A tyrosine near the C-terminus of a bacterial nucleoside deaminase marked one side of the binding site, where the enzyme's last helix lay beside an N-terminal helix and the loop following it. A 73-residue minibinder was varied against this surface. All structures and effects on binding came from calculation rather than experiment.

Target sequence: MNYENYVDLAIESAIKSAVNGNLPYGCILLSPEGQVIETGENSILTKPDLIGHAEINLIQALKNKYSSDYLKQCTIVTSDEPCSMCSSAIYWAGFNRLIYGLSKQRFYREFGRDNPDWDFEISAKDILSKGGRDTEVIGPFLEDKILEMHKAYKAGKLK

Starting binder: MEKYMYSKEEIKKLRKKYGDDEIKEIGEELMDAFSFDNAEERRDAYRKIAEKYGLNLNQVTLILFIVLVKPDL

This is the structural model for those sequences.
């Protein structure tokens, strides 16, 4: 399994999200065979939607397409480490694995904690470890590339 | 293959059609709009750039992916 290639696909979804006018966050869902069976984009700005994170949108798009037994064999891949809301949603969706790109800790180290009232830092692994079902958490990957995407997105705001 | 949002073949087609130098120039123009705060202004900018170069928005995404991530494809 080539984890970096999967994270590249999540980054493409993040770029598509930004092209469509939203925040640069994206994710994909992989079948047990490693095929992309769903994608997720951010929708916070265009719907608008206060909780329109890429992971939430991906999970909602699944509706009832797949059995819980099938989803237990699936992997979600995210451009950025999921927040507490999305990590919990990943657990309830039943995926057996999370692969993520940019860690929350690295994001904060690079960009600071600009709005401490909205700082809700808890690792995806910590949240997912609290469930009775094992969820494998693998990451980070491609952090420098993902940071370059975020720097480009923020460039007009930082000048 | 159809399960990937991008493919090596689509990137190769873009590089063949425009050449690496023009893709870089298009990518720089796309990068200027990437930081726009307003969602409608960013979407409008990308539609205008896409029309200017004869691209669709999936191709805009792929060119941004090439210049931002520099995939090994």
């Amino acid at each position: 399994m080539n984890y970096e290639n999967y994270v590249d696909l999540a980054i493409e979804s993040a770029i598509k999200s930004a092209v469509n006018g939203n925040l640069p966050y994206g994710c994909i869902l992989l079948s047990p065979e490693g095929q992309v069976i769903e994608t997720g984009e951010n929708s916070i700005l265009t719907k608008p939607d206060l909780i329109g994170h890429a992971e939430i949108n991906l999970i909602q798009a699944l509706k009832n397409k797949y059995s819980s037994d099938y989803l237990k064999q699936c992997t979600i891949v995210t451009s950025d480490e999921p927040c507490s809301m999305c990590s919990s949603a990943i657990y309830w969706a039943g995926f057996n694995r999370l692969i993520y790109g940019l860690s929350k800790q690295r994001f904060y180290r690079e960009f600071g904690r600009d709005n401490p009232d909205w700082d809700f830092e808890i690792s995806a692994k910590d949240i997912l470890s609290k469930g009775g079902r094992d969820t494998e958490v693998i990451g980070p990957f491609l952090e420098d590339k993902i940071l370059e995407m975020h720097k480009a997105y923020k460039a007009g705001k930082l000048k | 293959m159809e399960k990937y949002m991008y493919s090596k073949e689509e990137i190769k087609k873009l590089r063949k059609k425009y050449g690496d130098d023009e893709i870089k120039e298009i990518g720089e123009e796309l990068m200027d709009a990437f930081s726009f705060d307003n969602a409608e202004e960013r979407r409008d900018a990308y539609r205008k750039i896409a029309e200017k170069y004869g691209l669709n928005l999936n191709q805009v995404t792929l060119i941004l992916f090439i210049v931002l991530v520099k995939p090994d494809l």

In the starting model, binder Phe34 and Arg42 both met that tyrosine, Tyr153, while the binder's fourth helix covered Ile11, Ile15 and Val19 of the target.

The first trial changed Phe34 to Tyr in binder helix 2 and gave a far poorer predicted binder. The phenylalanine had nestled among target Ala18, Met149, Ala152 and Tyr153, whereas the variant could not be placed reliably. This largely nonpolar pocket may have lacked room or a partner for a hydroxyl.

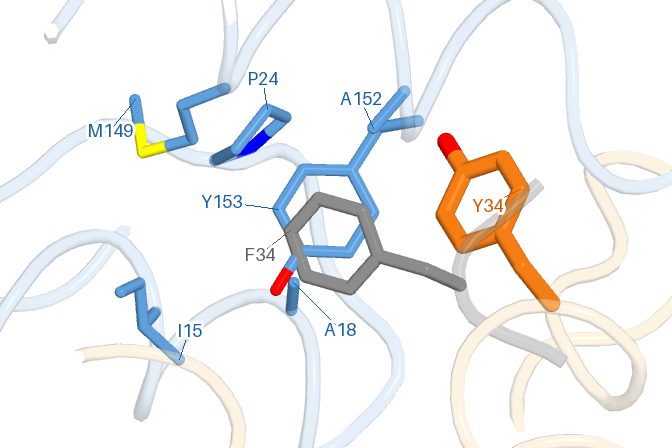
Phe34 to Tyr, with the old side chain gray, the new one orange, and target residues including Ala18, Met149 and Tyr153 blue. These views use one predicted model apiece and draw its polar contacts as dashes; only those that persist from model to model count as bonds in the text.

Changing Thr61 to Glu, in helix 4, was predicted to diminish binding greatly. Threonine had rested against target Ile15 and Lys16, and no dependable complex emerged with glutamate. The cost of burying a charge beside isoleucine probably outweighed any attraction to the lysine.

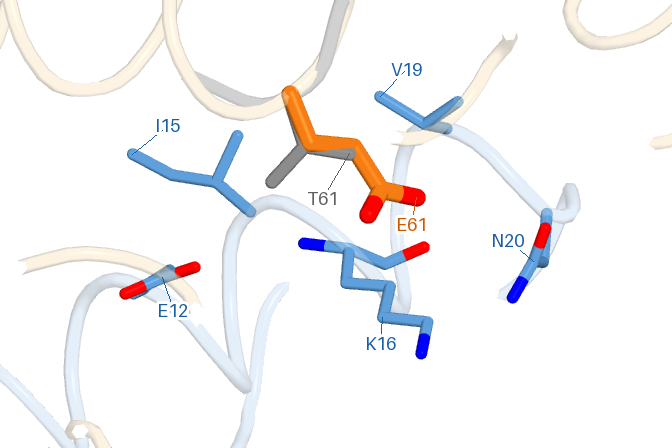
Thr61 to Glu, overlaid on the earlier pose, with target Ile15, Lys16 and Val19.

Phe34 to Leu with Thr61 to Ile ranked far lower than the starting design. The binder's position became uncertain, leaving no new contacts to inspect. Leucine may have underfilled the aromatic ring's pocket, or isoleucine may have crowded the target helix.

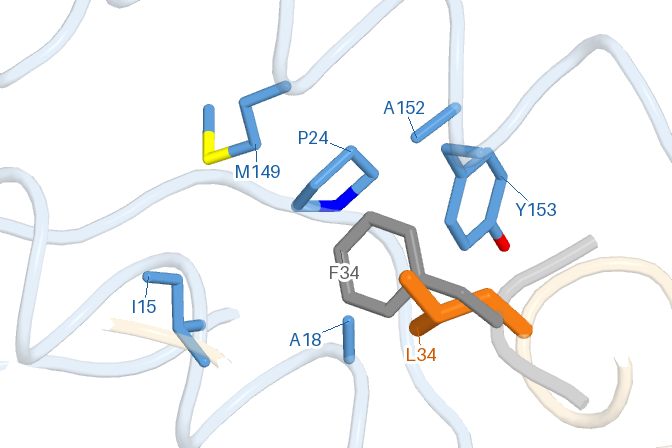
Phe34 to Leu among target Ala18, Met149, Ala152 and Tyr153.

The fourth trial paired Asp37 to Leu with Leu68 to Ile and was predicted to bind much worse. In the loop after helix 2, position 37 traded a salt bridge with target Lys157 for simple packing. In helix 4, position 68 moved from target Ile15 to Glu148 and Met149. Binder Arg42 also lost its hydrogen bond to the backbone of target Gly21. Either substitution could have been responsible.

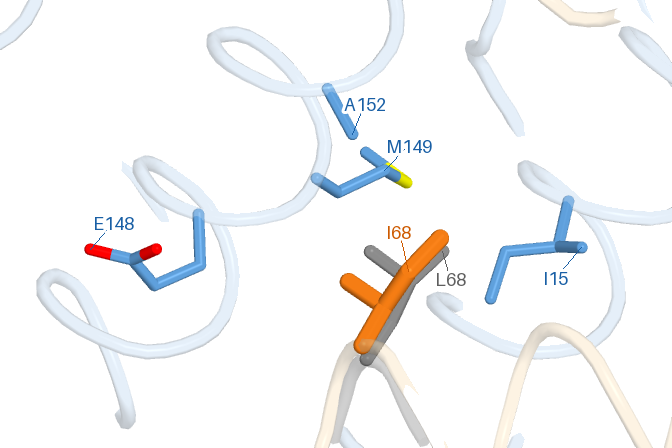
Leu68 to Ile near target Ile15, Glu148 and Met149.

Tyr4 to Asp with Arg42 to Tyr made a much poorer predicted binder. Binder Tyr4 had only grazed target Leu9, but Arg42, in helix 3, had hydrogen-bonded to target Tyr153 and the backbone of Ala18, Gly21 and Asn22. The variant had no trustworthy placement. Losing arginine seemed the likelier cause, since one hydroxyl cannot replace the several donors of a guanidinium group, but the effects were not separated.

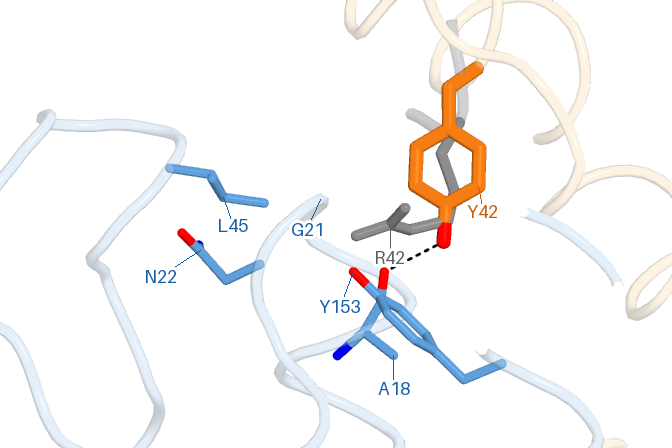
Arg42 to Tyr beside target Ala18, Gly21, Asn22 and Tyr153.

Combining Ala39 to Val with Phe65 to Tyr ranked far lower. Binder Ala39 had sat against target Gly21, and Phe65 had spread across target Asp8, Ile11, Glu12 and Ile15. No convincing arrangement was found afterward, perhaps because of extra bulk at the loop or extra polarity on the helix.

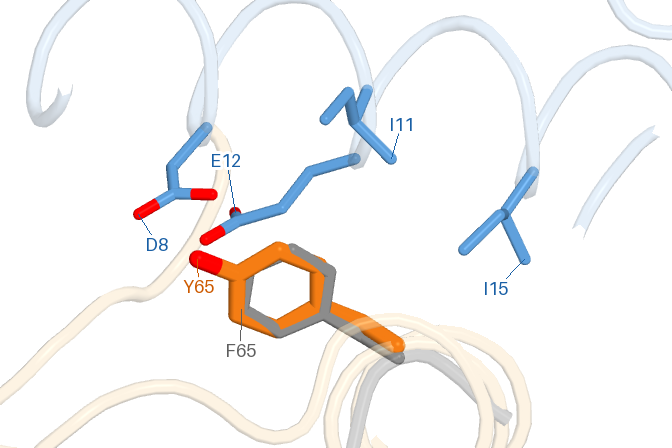
Phe65 to Tyr with target Asp8, Ile11, Glu12 and Ile15.

With Phe34 to Asn and Leu68 to Val, the design was predicted to bind worse. It docked differently: Asn34 hydrogen-bonded to the backbone of target Leu45 and Thr46, and Val68 lay against target Ile44, Leu45 and Pro48. Shrinking two hydrophobic side chains, and making one polar, plausibly left too little to hold the original orientation.

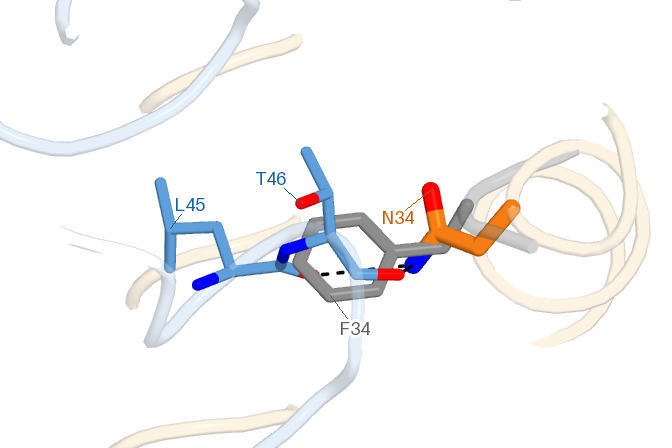
Phe34 to Asn near target Leu45 and Thr46, with the old binder superimposed on the new pose.

The eighth trial, Glu2 to Ser with Asp37 to Gln, was predicted to boost binding. Position 2 had no lasting target contact in either form. Gln37 gave up the salt bridge but hydrogen-bonded to the backbone of target Tyr153 and fitted against Tyr153, Gly156 and Lys157. Glutamine reaches farther than aspartate and can donate to a carbonyl, which may have offset binder Arg42 losing its contacts with Tyr153. Both substitutions were carried forward in the running best.

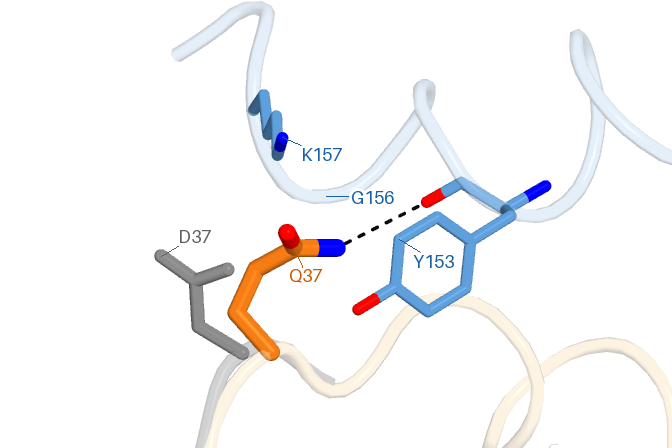
Asp37 to Gln beside target Tyr153, Gly156 and Lys157.

Phe34 to Ser with Gln37 to Asp ranked far below this new running best, and no binding mode could be assigned with confidence. Aspartate had been compatible with the starting complex, so suspicion fell mainly on serine, a small polar replacement for the pocket-filling ring.

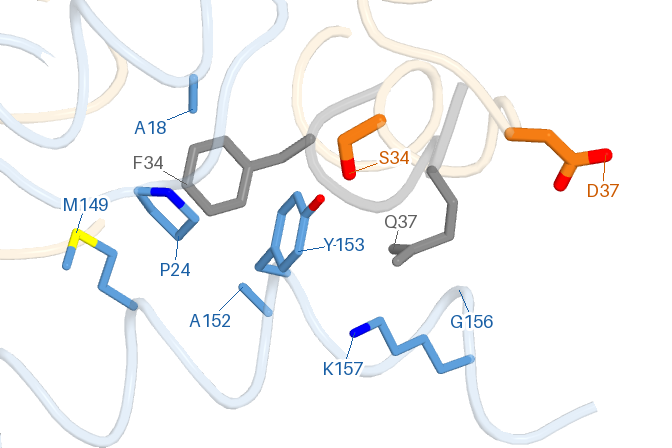
Phe34 to Ser and Gln37 to Asp, overlaid on the earlier pose, with target Ala18, Met149, Tyr153 and Lys157.

Changing Thr61 to Val produced a better predicted binder, which became the running best. Valine kept the contacts with target Ile15 and Lys16 and added Val19. It has nearly the shape of threonine, with a methyl in place of the hydroxyl, so it probably matched this hydrophobic stretch without demanding more space.

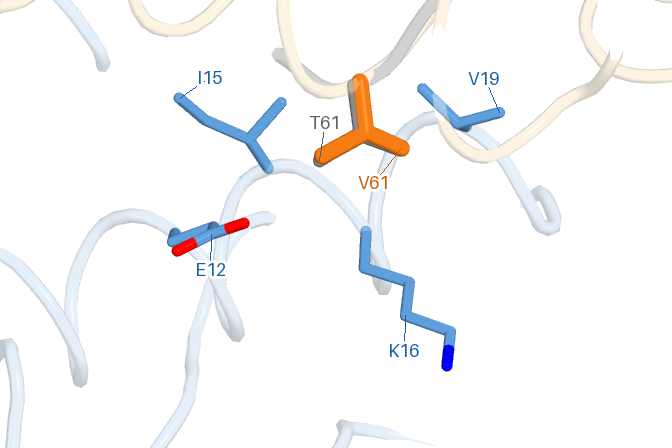
Thr61 to Val with target Ile15, Lys16 and Val19.

Next, Tyr46 to Phe in helix 3 was predicted to diminish binding sharply. Both rings touched target Val19, so the local contact did not explain the result. Elsewhere, binder Phe34 lost target Met149 and Ala152, and binder Ser35 lost Ala155, while new polar contacts appeared, including a salt bridge from binder Asp32 to target Lys159. The hydroxyl may have helped seat helix 2 indirectly.

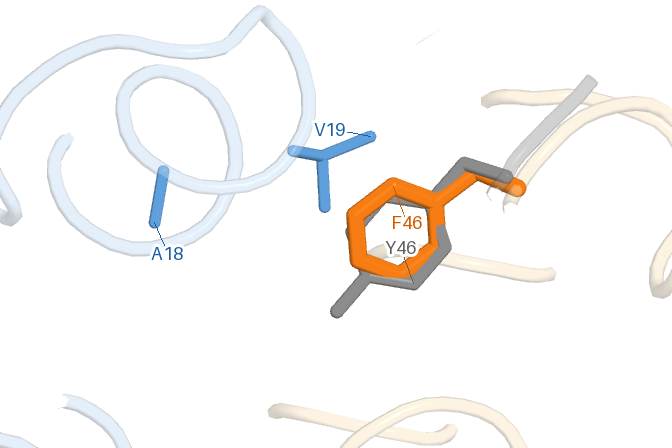
Tyr46 to Phe beside target Ala18 and Val19.

Lys17 to Arg left predicted binding essentially unchanged and was not retained. The substitution preserved the charge at a helix 1 position where neither side chain engaged the target consistently.

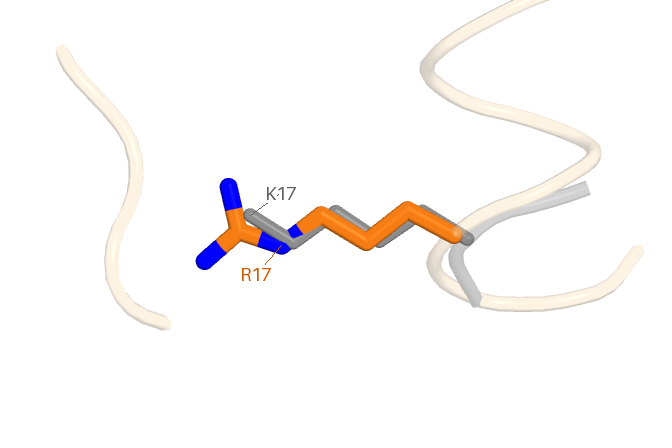
Lys17 to Arg, with no target residue near enough to show.

Tyr46 to Phe together with Arg47 to Lys ranked far lower than the running best. Position 47 made no persistent target contact before or after, and Phe46 still met target Val19. Once again, binder Phe34 lost target Met149 and binder Ser35 lost Ala155, and Gln37 also gave up its backbone hydrogen bond. The recurrence pointed toward the missing hydroxyl.

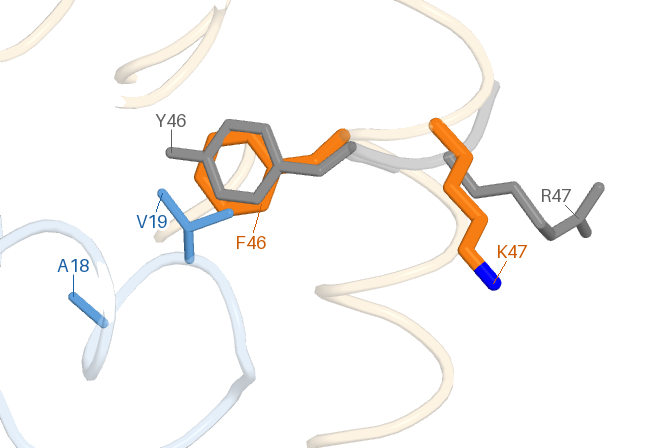
Tyr46 to Phe and Arg47 to Lys, with target Ala18 and Val19.

The fourteenth trial, Tyr46 to Arg, gave a far poorer predicted binder. Ring packing against target Val19 gave way to a hydrogen bond with its backbone, and the binder shifted. Its Phe34 left target Ala18 and Met149 for Val19 and Lys157, and its Tyr6 lost a backbone hydrogen bond to target Glu12. A flexible, charged chain apparently could not provide the same support as tyrosine.

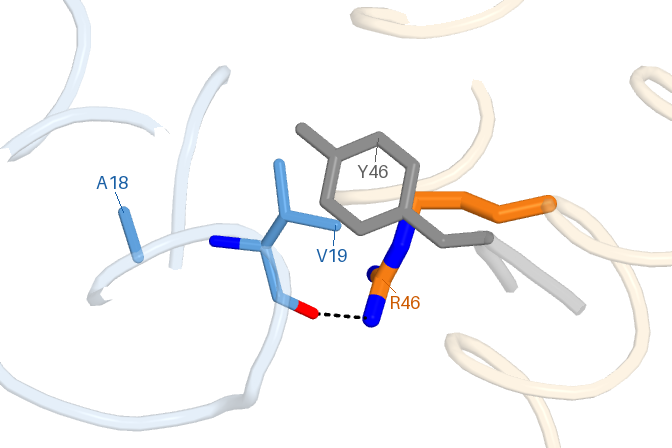
Tyr46 to Arg next to target Ala18 and Val19.

A design carrying Ser35 to Ala and Arg43 to Val was predicted to bind worse. Position 35 stayed against target Ala155, but where Arg43 had reached target Asn20, Gly21 and Thr46, valine reached only Asn20. Reduced coverage of the loop was a plausible cause, despite a new contact between binder Leu57 and target Val19, although neither substitution was tested alone.

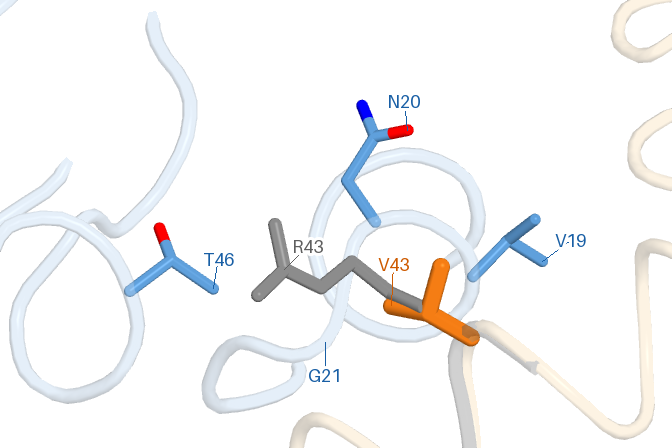
Arg43 to Val near target Asn20, Gly21 and Thr46.

On its own, Gln37 to Asp ranked lower. Aspartate touched only target Lys157, forfeiting the backbone hydrogen bond and the packing with Tyr153 and Gly156. Binder Arg42 regained its hydrogen bond to Tyr153 but lay close to the like charge of Lys157. Because Ser2 remained in the binder, this reversal showed that glutamine itself contributed to predicted binding.

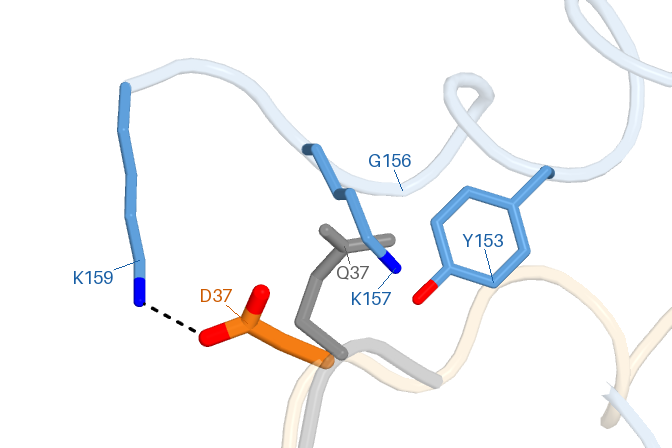
Gln37 to Asp with target Tyr153, Gly156, Lys157 and Lys159.

Tyr46 to Phe with Leu55 to Ile was predicted to bind far worse. Loop position 55 had no stable target contact either way, and Phe46 remained on target Val19. Binder Phe34 again lost target Met149 and Ala152, and Ser35 lost Ala155. New contacts with target Lys157 and Lys159 apparently did not compensate.

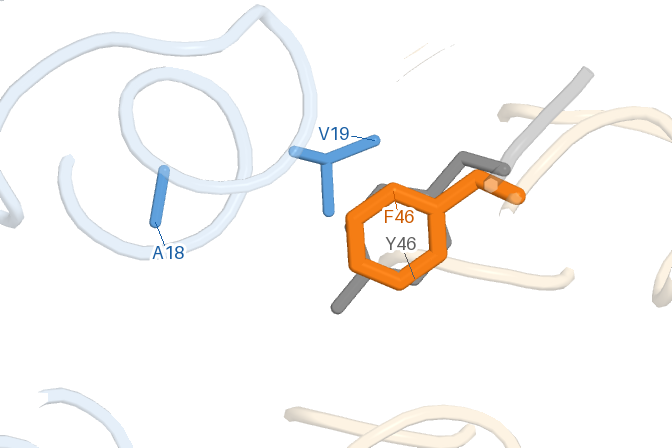
Tyr46 to Phe shown with target Ala18 and Val19.

The best design overall was therefore that of the tenth trial, carrying Glu2 to Ser, Asp37 to Gln and Thr61 to Val. It ranked far higher than the start, and its interface was modelled with confidence.

Final binder: MSKYMYSKEEIKKLRKKYGDDEIKEIGEELMDAFSFQNAEERRDAYRKIAEKYGLNLNQVVLILFIVLVKPDL

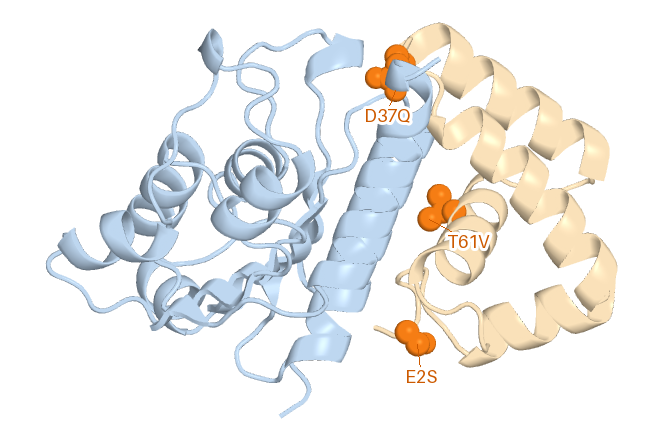
The final complex, with the target pale blue, the binder pale orange and the side chains that differ from the start as orange spheres.

Against this target, the predictions favored a hydrophobic center bordered by hydrogen bonds to exposed backbone. On the binder, that meant phenylalanine at 34 for the pocket beside target Tyr153, and a compact, nonpolar valine at 61, which joined Leu64, Phe65 and Leu68 around target Ile15. Binder position 46 did best as tyrosine, hydroxyl included. At the border, the preferred side chains were long hydrogen-bond donors: glutamine at 37 for the end of the target's last helix and, on evidence from paired substitutions only, arginine at 42 to bond with the Gly21 loop and at 43 to cover it. The predictions disfavored a negative charge at 61, smaller or more polar residues at 34, and changes that gained peripheral polar contacts while loosening Phe34 from its pocket.